The binder covers a mostly helical surface, with adjoining loops, on 2-oxo-4-hydroxy-4-carboxy-5-ureidoimidazoline decarboxylase from Heyndrickxia. It is a 123-residue nanobody, and both chains are numbered sequentially, without an antibody numbering scheme. All structures and outcomes here are computed predictions, untested by experiment.

Target sequence: MMLTIHELNQATQDEFVEQLGGIFEHSPWIPKKAAFFRPFSSLDELHRTMVQIVENSGEDLKLALIREHPNLGERIAMSEDSVSEQKGAGLCDLTRDEYEKFKTANAQYMEKFGFPFILAVRGKNKGQIYGAMLARLDNSREEEIETALQQIYQIAYFRLEELFRTSIENERMEDHEFRSAE

Starting binder: EVQLLESGGGEVQPGGSLRLSCAASGFTLSDYWMSWYRQAPGKQREWVSVIFDDGSTMYAESVKGRFTISRDNAKNTLYLQMSSLRAEDTAVYYCVRDERDSSLSGGNFPLYWGQGTLVTVKP

At the start, binder Trp33, Trp47, Val50, Phe52 and Met58 gather around target Phe36 and Phe37, while binder Asp54 forms a salt bridge with target Lys33. Each round mutates the incumbent, the best design so far.

Round 1 changes CDR3 residues Gly107 to Asn and Asn108 to Leu. Gly107 grazes target Arg38, and Asn108 has no lasting contact. How would these mutations change the interaction?

Result: They likely wouldn't change predicted binding, and the incumbent stays. Neither new side chain settles against the target, which may explain the indifference.

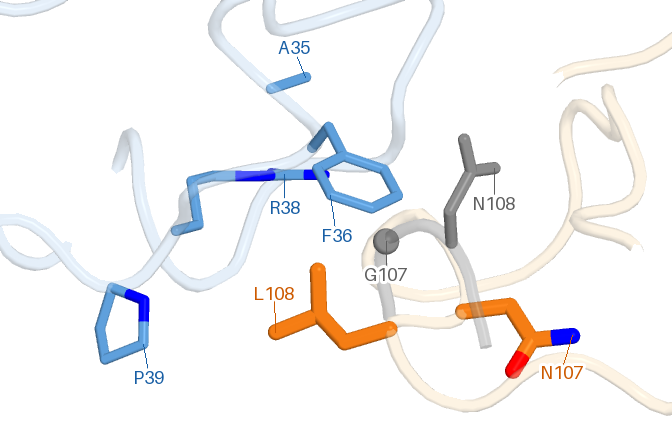
Gly107 to Asn and Asn108 to Leu near target Phe36 and Arg38, with the old binder overlaid on the new pose (old side chains gray, new orange, target blue). The close-ups each come from a single predicted structure, whose polar contacts are dashed; some don't hold up in repeat predictions, and the text doesn't count them.

Round 2 changes Ser105 to Pro in CDR3, where the serine brushes target Thr12. Where does this variant land relative to the incumbent?

Result: Far above it in predicted binding, so Pro105 is kept. Proline lightly touches target Gln10, Ala11 and Thr12, and backbone hydrogen bonds appear from binder Ser102 to target Gln13 and from binder Gly106 to target Ala11. It may favor a loop shape that lets the backbones pair.

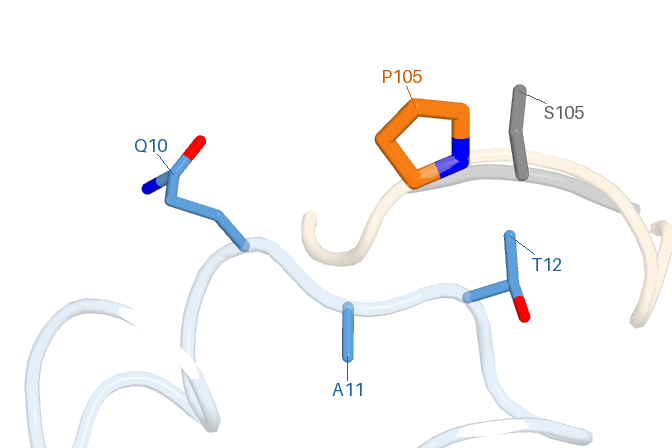
Ser105 to Pro beside target Gln10, Ala11 and Thr12.

Round 3 changes Ser102 to Gly and Ser103 to Ala. Ser102 pairs with the backbone of target Gln13 and Asp14 and rests against Gln13, while Ser103 skims target Thr12. Does binding drop?

Result: Yes, predicted binding drops sharply, and both mutations are discarded. Gly102 still hydrogen-bonds to target Gln13, which Ala103 grazes, but binder Gly106 loses its bond to target Ala11. The loop probably shifts, though neither mutation can be blamed alone.

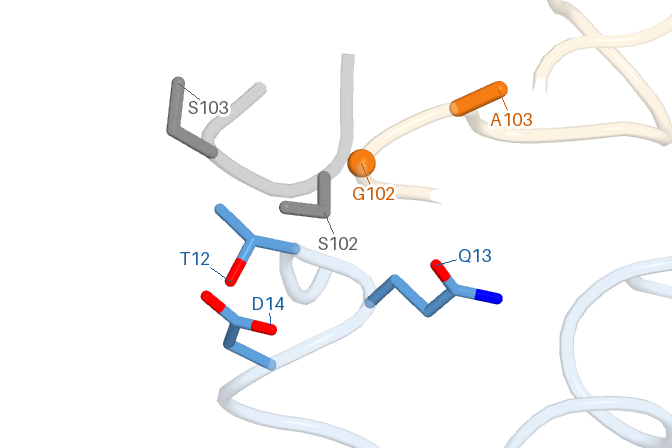
Ser102 to Gly and Ser103 to Ala beside target Thr12, Gln13 and Asp14.

Round 4 changes Asp54 to Trp in CDR2 and Ser102 to Gln in CDR3. Asp54 makes the salt bridge to target Lys33, and Ser102 bonds to target Gln13 and Asp14. What's the binding verdict?

Result: Unfavorable, with much weaker predicted binding, so the incumbent stands. The variant has no reliable placement on the target. Losing the charge pair or crowding either site could be responsible.

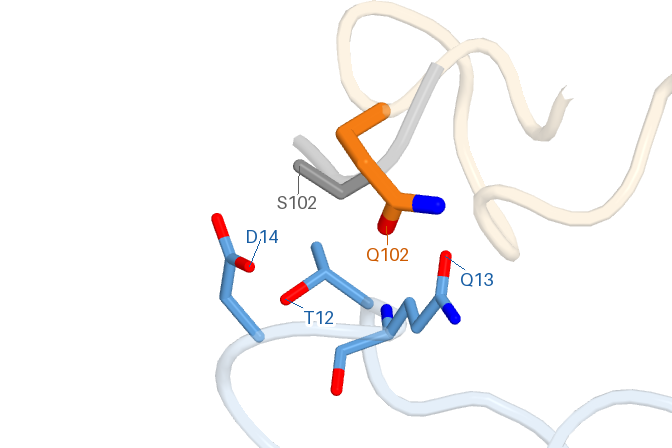
Ser102 to Gln, overlaid on the incumbent's pose, near target Thr12, Gln13 and Asp14.

Round 5 changes only Ser103 to Leu, at the CDR3 position that skims target Thr12. What consequence does this have for binding?

Result: Predicted binding becomes far weaker, and the serine stays. No dependable bound arrangement emerges. Such a faint original contact doesn't explain the loss, but serine may support the loop's shape.

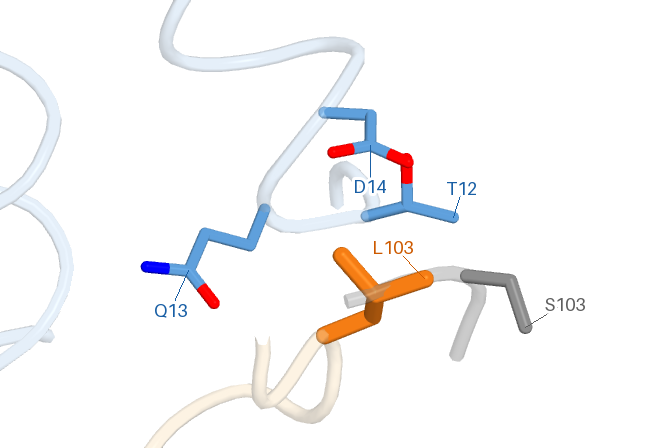
Ser103 to Leu, overlaid on the incumbent's pose, near target Thr12, Gln13 and Asp14.

Round 6 changes Trp33 to Gln in CDR1. The tryptophan lies against target Lys32, Lys33 and Phe36. How would this alter the interaction?

Result: It would greatly weaken modelled binding, so Trp33 remains. Glutamine only just reaches target Phe36, and binder Thr57 loses its backbone hydrogen bond to target Asn56. A narrow polar side chain probably cannot replace a broad ring covering the lysines' hydrocarbon stems.

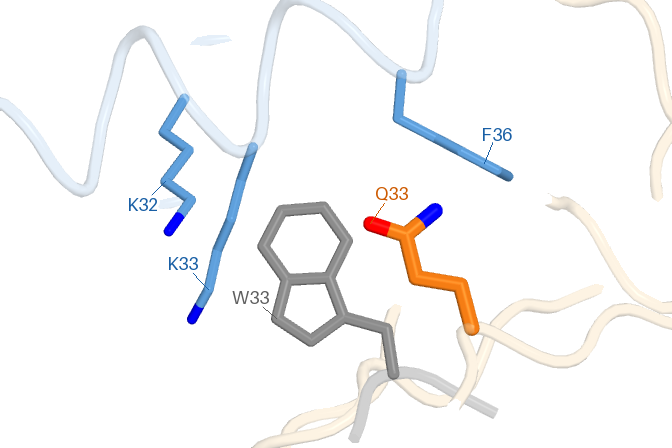
Trp33 to Gln beside target Lys32, Lys33 and Phe36.

Round 7 changes Ser103 to Asp and Gly106 to Asn in CDR3. Ser103 brushes target Thr12, and Gly106 pairs with the backbone of target Ala11. Where does the variant land?

Result: Far below the incumbent in predicted binding, and it is dropped. Asp103 sits near the likewise negative target Asp14, Asn106 merely grazes target Arg38, and binder Ser102 loses its backbone bonds and packing. Repulsion and a disturbed loop plausibly outweigh a new salt bridge between binder Asp101 and target Lys32.

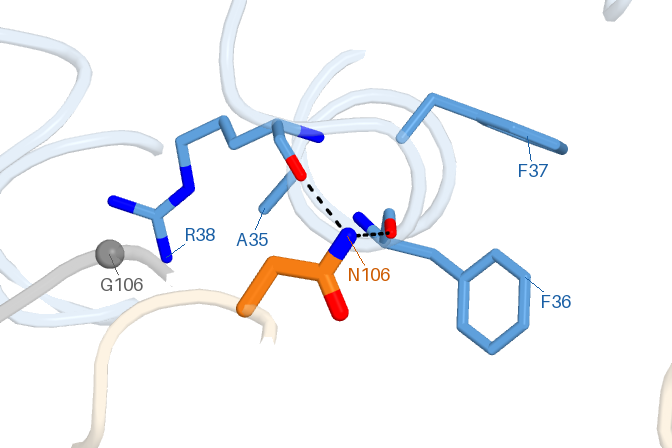
Gly106 to Asn near target Ala35, Phe36, Phe37 and Arg38, with the old binder overlaid on the new pose.

Round 8 changes Ser56 to Ile in CDR2, where the serine hydrogen-bonds to target Lys33. Does binding drop?

Result: No, predicted binding climbs, and Ile56 joins the incumbent. It nestles against target Trp29, Lys33, Asn56 and Ser57, although binder Ser102 stops resting on target Gln13. The extra buried surface seems worth more than the serine's hydrogen bond.

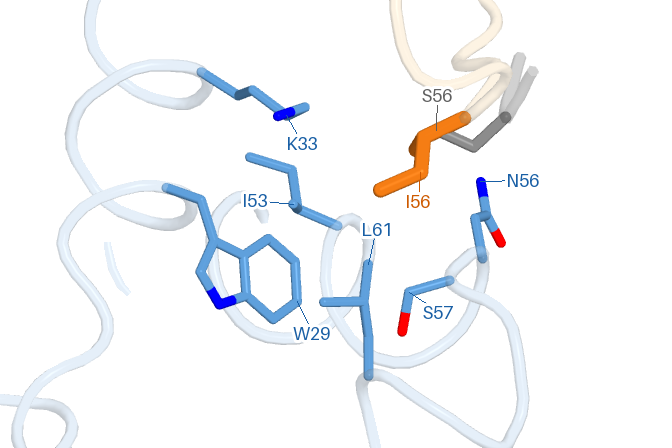
Ser56 to Ile among target Trp29, Lys33, Asn56 and Ser57.

Round 9 changes Phe52 to Ala in CDR2. The ring sits against target Lys33 and Phe37. What's the verdict on binding?

Result: Unfavorable, as computed binding is much weaker, and Phe52 stays. The variant cannot be placed with confidence. Alanine presumably leaves a hollow in the hydrophobic center of the interface.

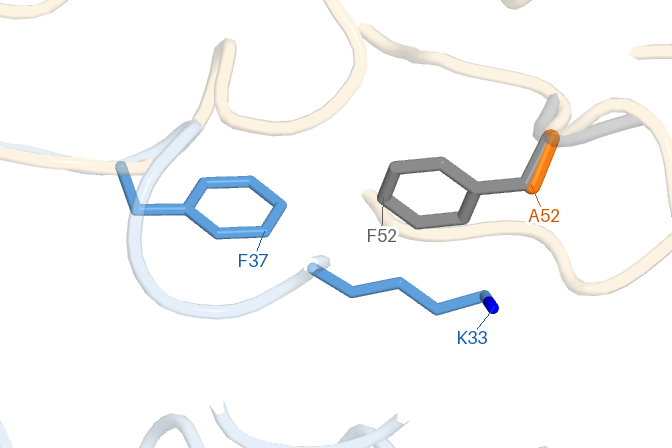
Phe52 to Ala, overlaid on the incumbent's pose, beside target Lys33 and Phe37.

Round 10 changes Trp33 to Phe and Phe52 to Trp. Trp33 covers target Lys32, Lys33 and Phe36, while Phe52 meets target Lys33 and Phe37. What does the exchange do to binding?

Result: Binding is predicted to become far weaker, so neither mutation is kept. Trp52 adds contact with target Phe36, but Phe33 misses the lysines, and binder Thr57 loses its bond to target Asn56. Ring size and placement appear to matter, though the two effects aren't separated.

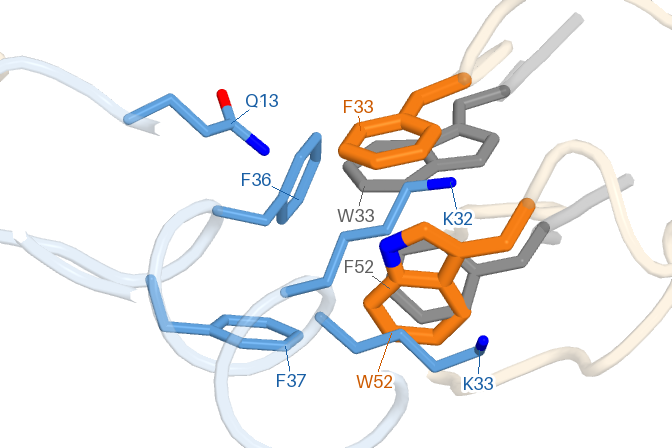
Trp33 to Phe and Phe52 to Trp beside target Lys32, Lys33, Phe36 and Phe37.

Round 11 changes Asp98 to Ile and Ser102 to Gly in CDR3. Asp98 leans on target Phe36, and Ser102 now only brushes target Gln13 and Asp14. How would this pair change the interaction?

Result: It would strengthen predicted binding, and both mutations carry forward. Ile98 offers target Phe36 a nonpolar partner. Gly102 hydrogen-bonds to target Thr12 and the backbone of Gln13 and Asp14. Binder Leu104 gains a backbone bond to target Gln13, and binder Phe109 settles against target Gln13 and Ala35, while binder Trp33 and Val50 lose their packing with target Phe36.

Better hydrophobic matching, a closer loop fit or both may be responsible. Gly102 also appears in round 3, so that loss may reflect Ala103 or the different background.

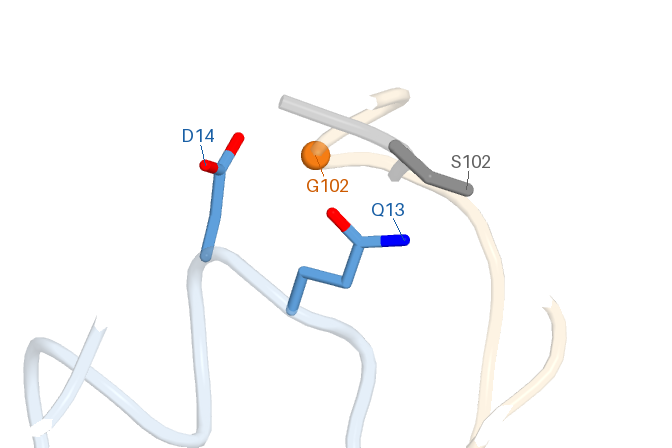
Ser102 to Gly beside target Gln13 and Asp14.

Round 12 changes Phe52 to His and Pro105 to Ser. Phe52 presses on target Lys33 and Phe37, and Pro105 skims target Gln10, Ala11 and Thr12. Where does this variant stand against the incumbent?

Result: Far below it in predicted binding, and it is set aside. There is no trustworthy pose to inspect, but rounds 2 and 9 suggest that both mutations could contribute.

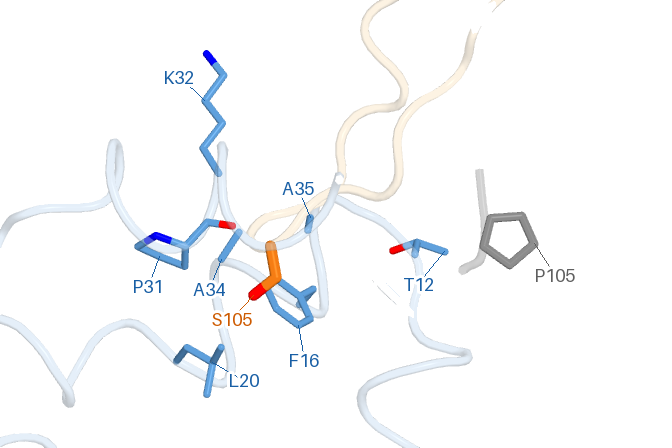
Pro105 to Ser, overlaid on the incumbent's pose, with target Thr12, Phe16, Lys32 and Ala35.

Round 13 changes Phe109 to His in CDR3. The phenylalanine contacts target Gln13, Ala35 and Phe36. Does binding fall?

Result: No, predicted binding holds steady, and the incumbent remains. Histidine still lies against target Gln13 and Phe36, suggesting that a more polar ring suffices here.

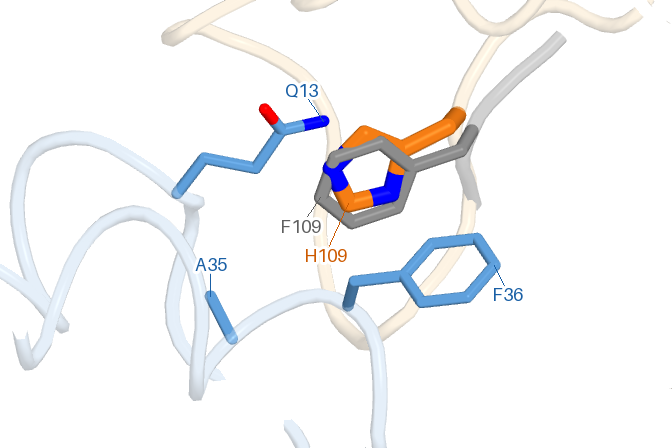
Phe109 to His beside target Gln13, Ala35 and Phe36.

Round 14 changes Pro105 to Leu, where proline lightly meets target Gln10, Ala11 and Thr12. What's the binding verdict?

Result: Indifferent, with no real predicted change, so Pro105 stays. Leucine rests against target Thr12. Proline's rigidity therefore seems dispensable, and its advantage over serine may come from nonpolar character.

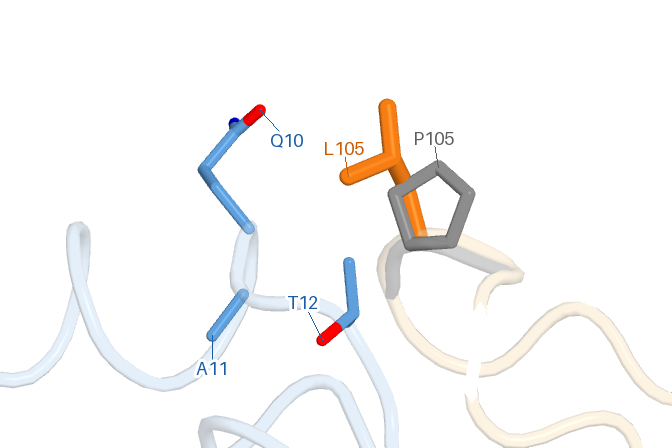
Pro105 to Leu beside target Gln10, Ala11 and Thr12.

Round 15 changes Arg100 to Phe and Asp101 to Gly in CDR3. Arg100 lies near the likewise positive target Lys32, and Asp101 makes a backbone hydrogen bond to target Gln13. What follows for binding?

Result: Predicted binding is essentially unchanged, and neither mutation is adopted. Phe100 lies against target Gln13 and Lys32, and Gly101 preserves the backbone bond, but binder Gly102 loses its bond to target Thr12. Gains and losses may cancel.

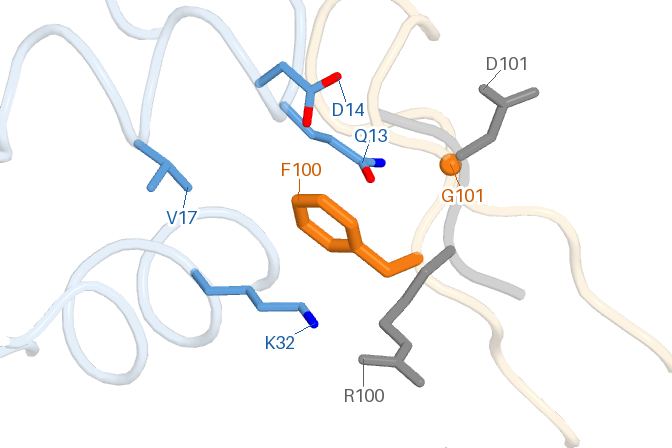
Arg100 to Phe and Asp101 to Gly near target Gln13, Asp14, Val17 and Lys32.

The best design overall carries Ser56 to Ile, Asp98 to Ile, Ser102 to Gly and Ser105 to Pro. It ranks far above the start in predicted binding, with a confidently modelled interface.

Final binder: EVQLLESGGGEVQPGGSLRLSCAASGFTLSDYWMSWYRQAPGKQREWVSVIFDDGITMYAESVKGRFTISRDNAKNTLYLQMSSLRAEDTAVYYCVRIERDGSLPGGNFPLYWGQGTLVTVKP

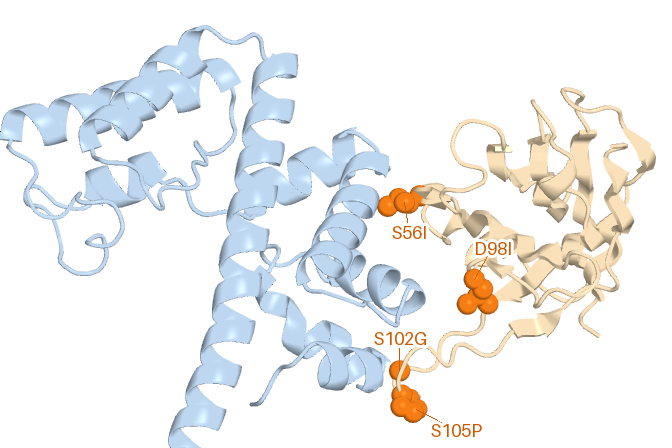
The final complex, with the target pale blue, the binder pale orange and side chains that differ from the start as orange spheres.

Against this target, the predictions favor an aromatic and hydrophobic cover over target Lys32, Lys33, Phe36 and Phe37. On the binder, that means tryptophan at 33, phenylalanine at 52 and a nonpolar side chain such as isoleucine at 56. Binder Trp47, Met58 and the Asp54 salt bridge complete this patch, though none is tested alone.

They also favor a CDR3 whose backbone pairs with the target from Gln10 to Asp14, with serine at binder position 103, proline or leucine at 105 and probably glycine at 106. Binder Ile98 and Gly102 are favored as a pair, while positions 100, 101, 107, 108 and 109 tolerate the substitutions tried. The predictions argue against shrinking or exchanging the binder's rings at 33 and 52, replacing its Ser103 and, less certainly, putting negative charge beside target Asp14.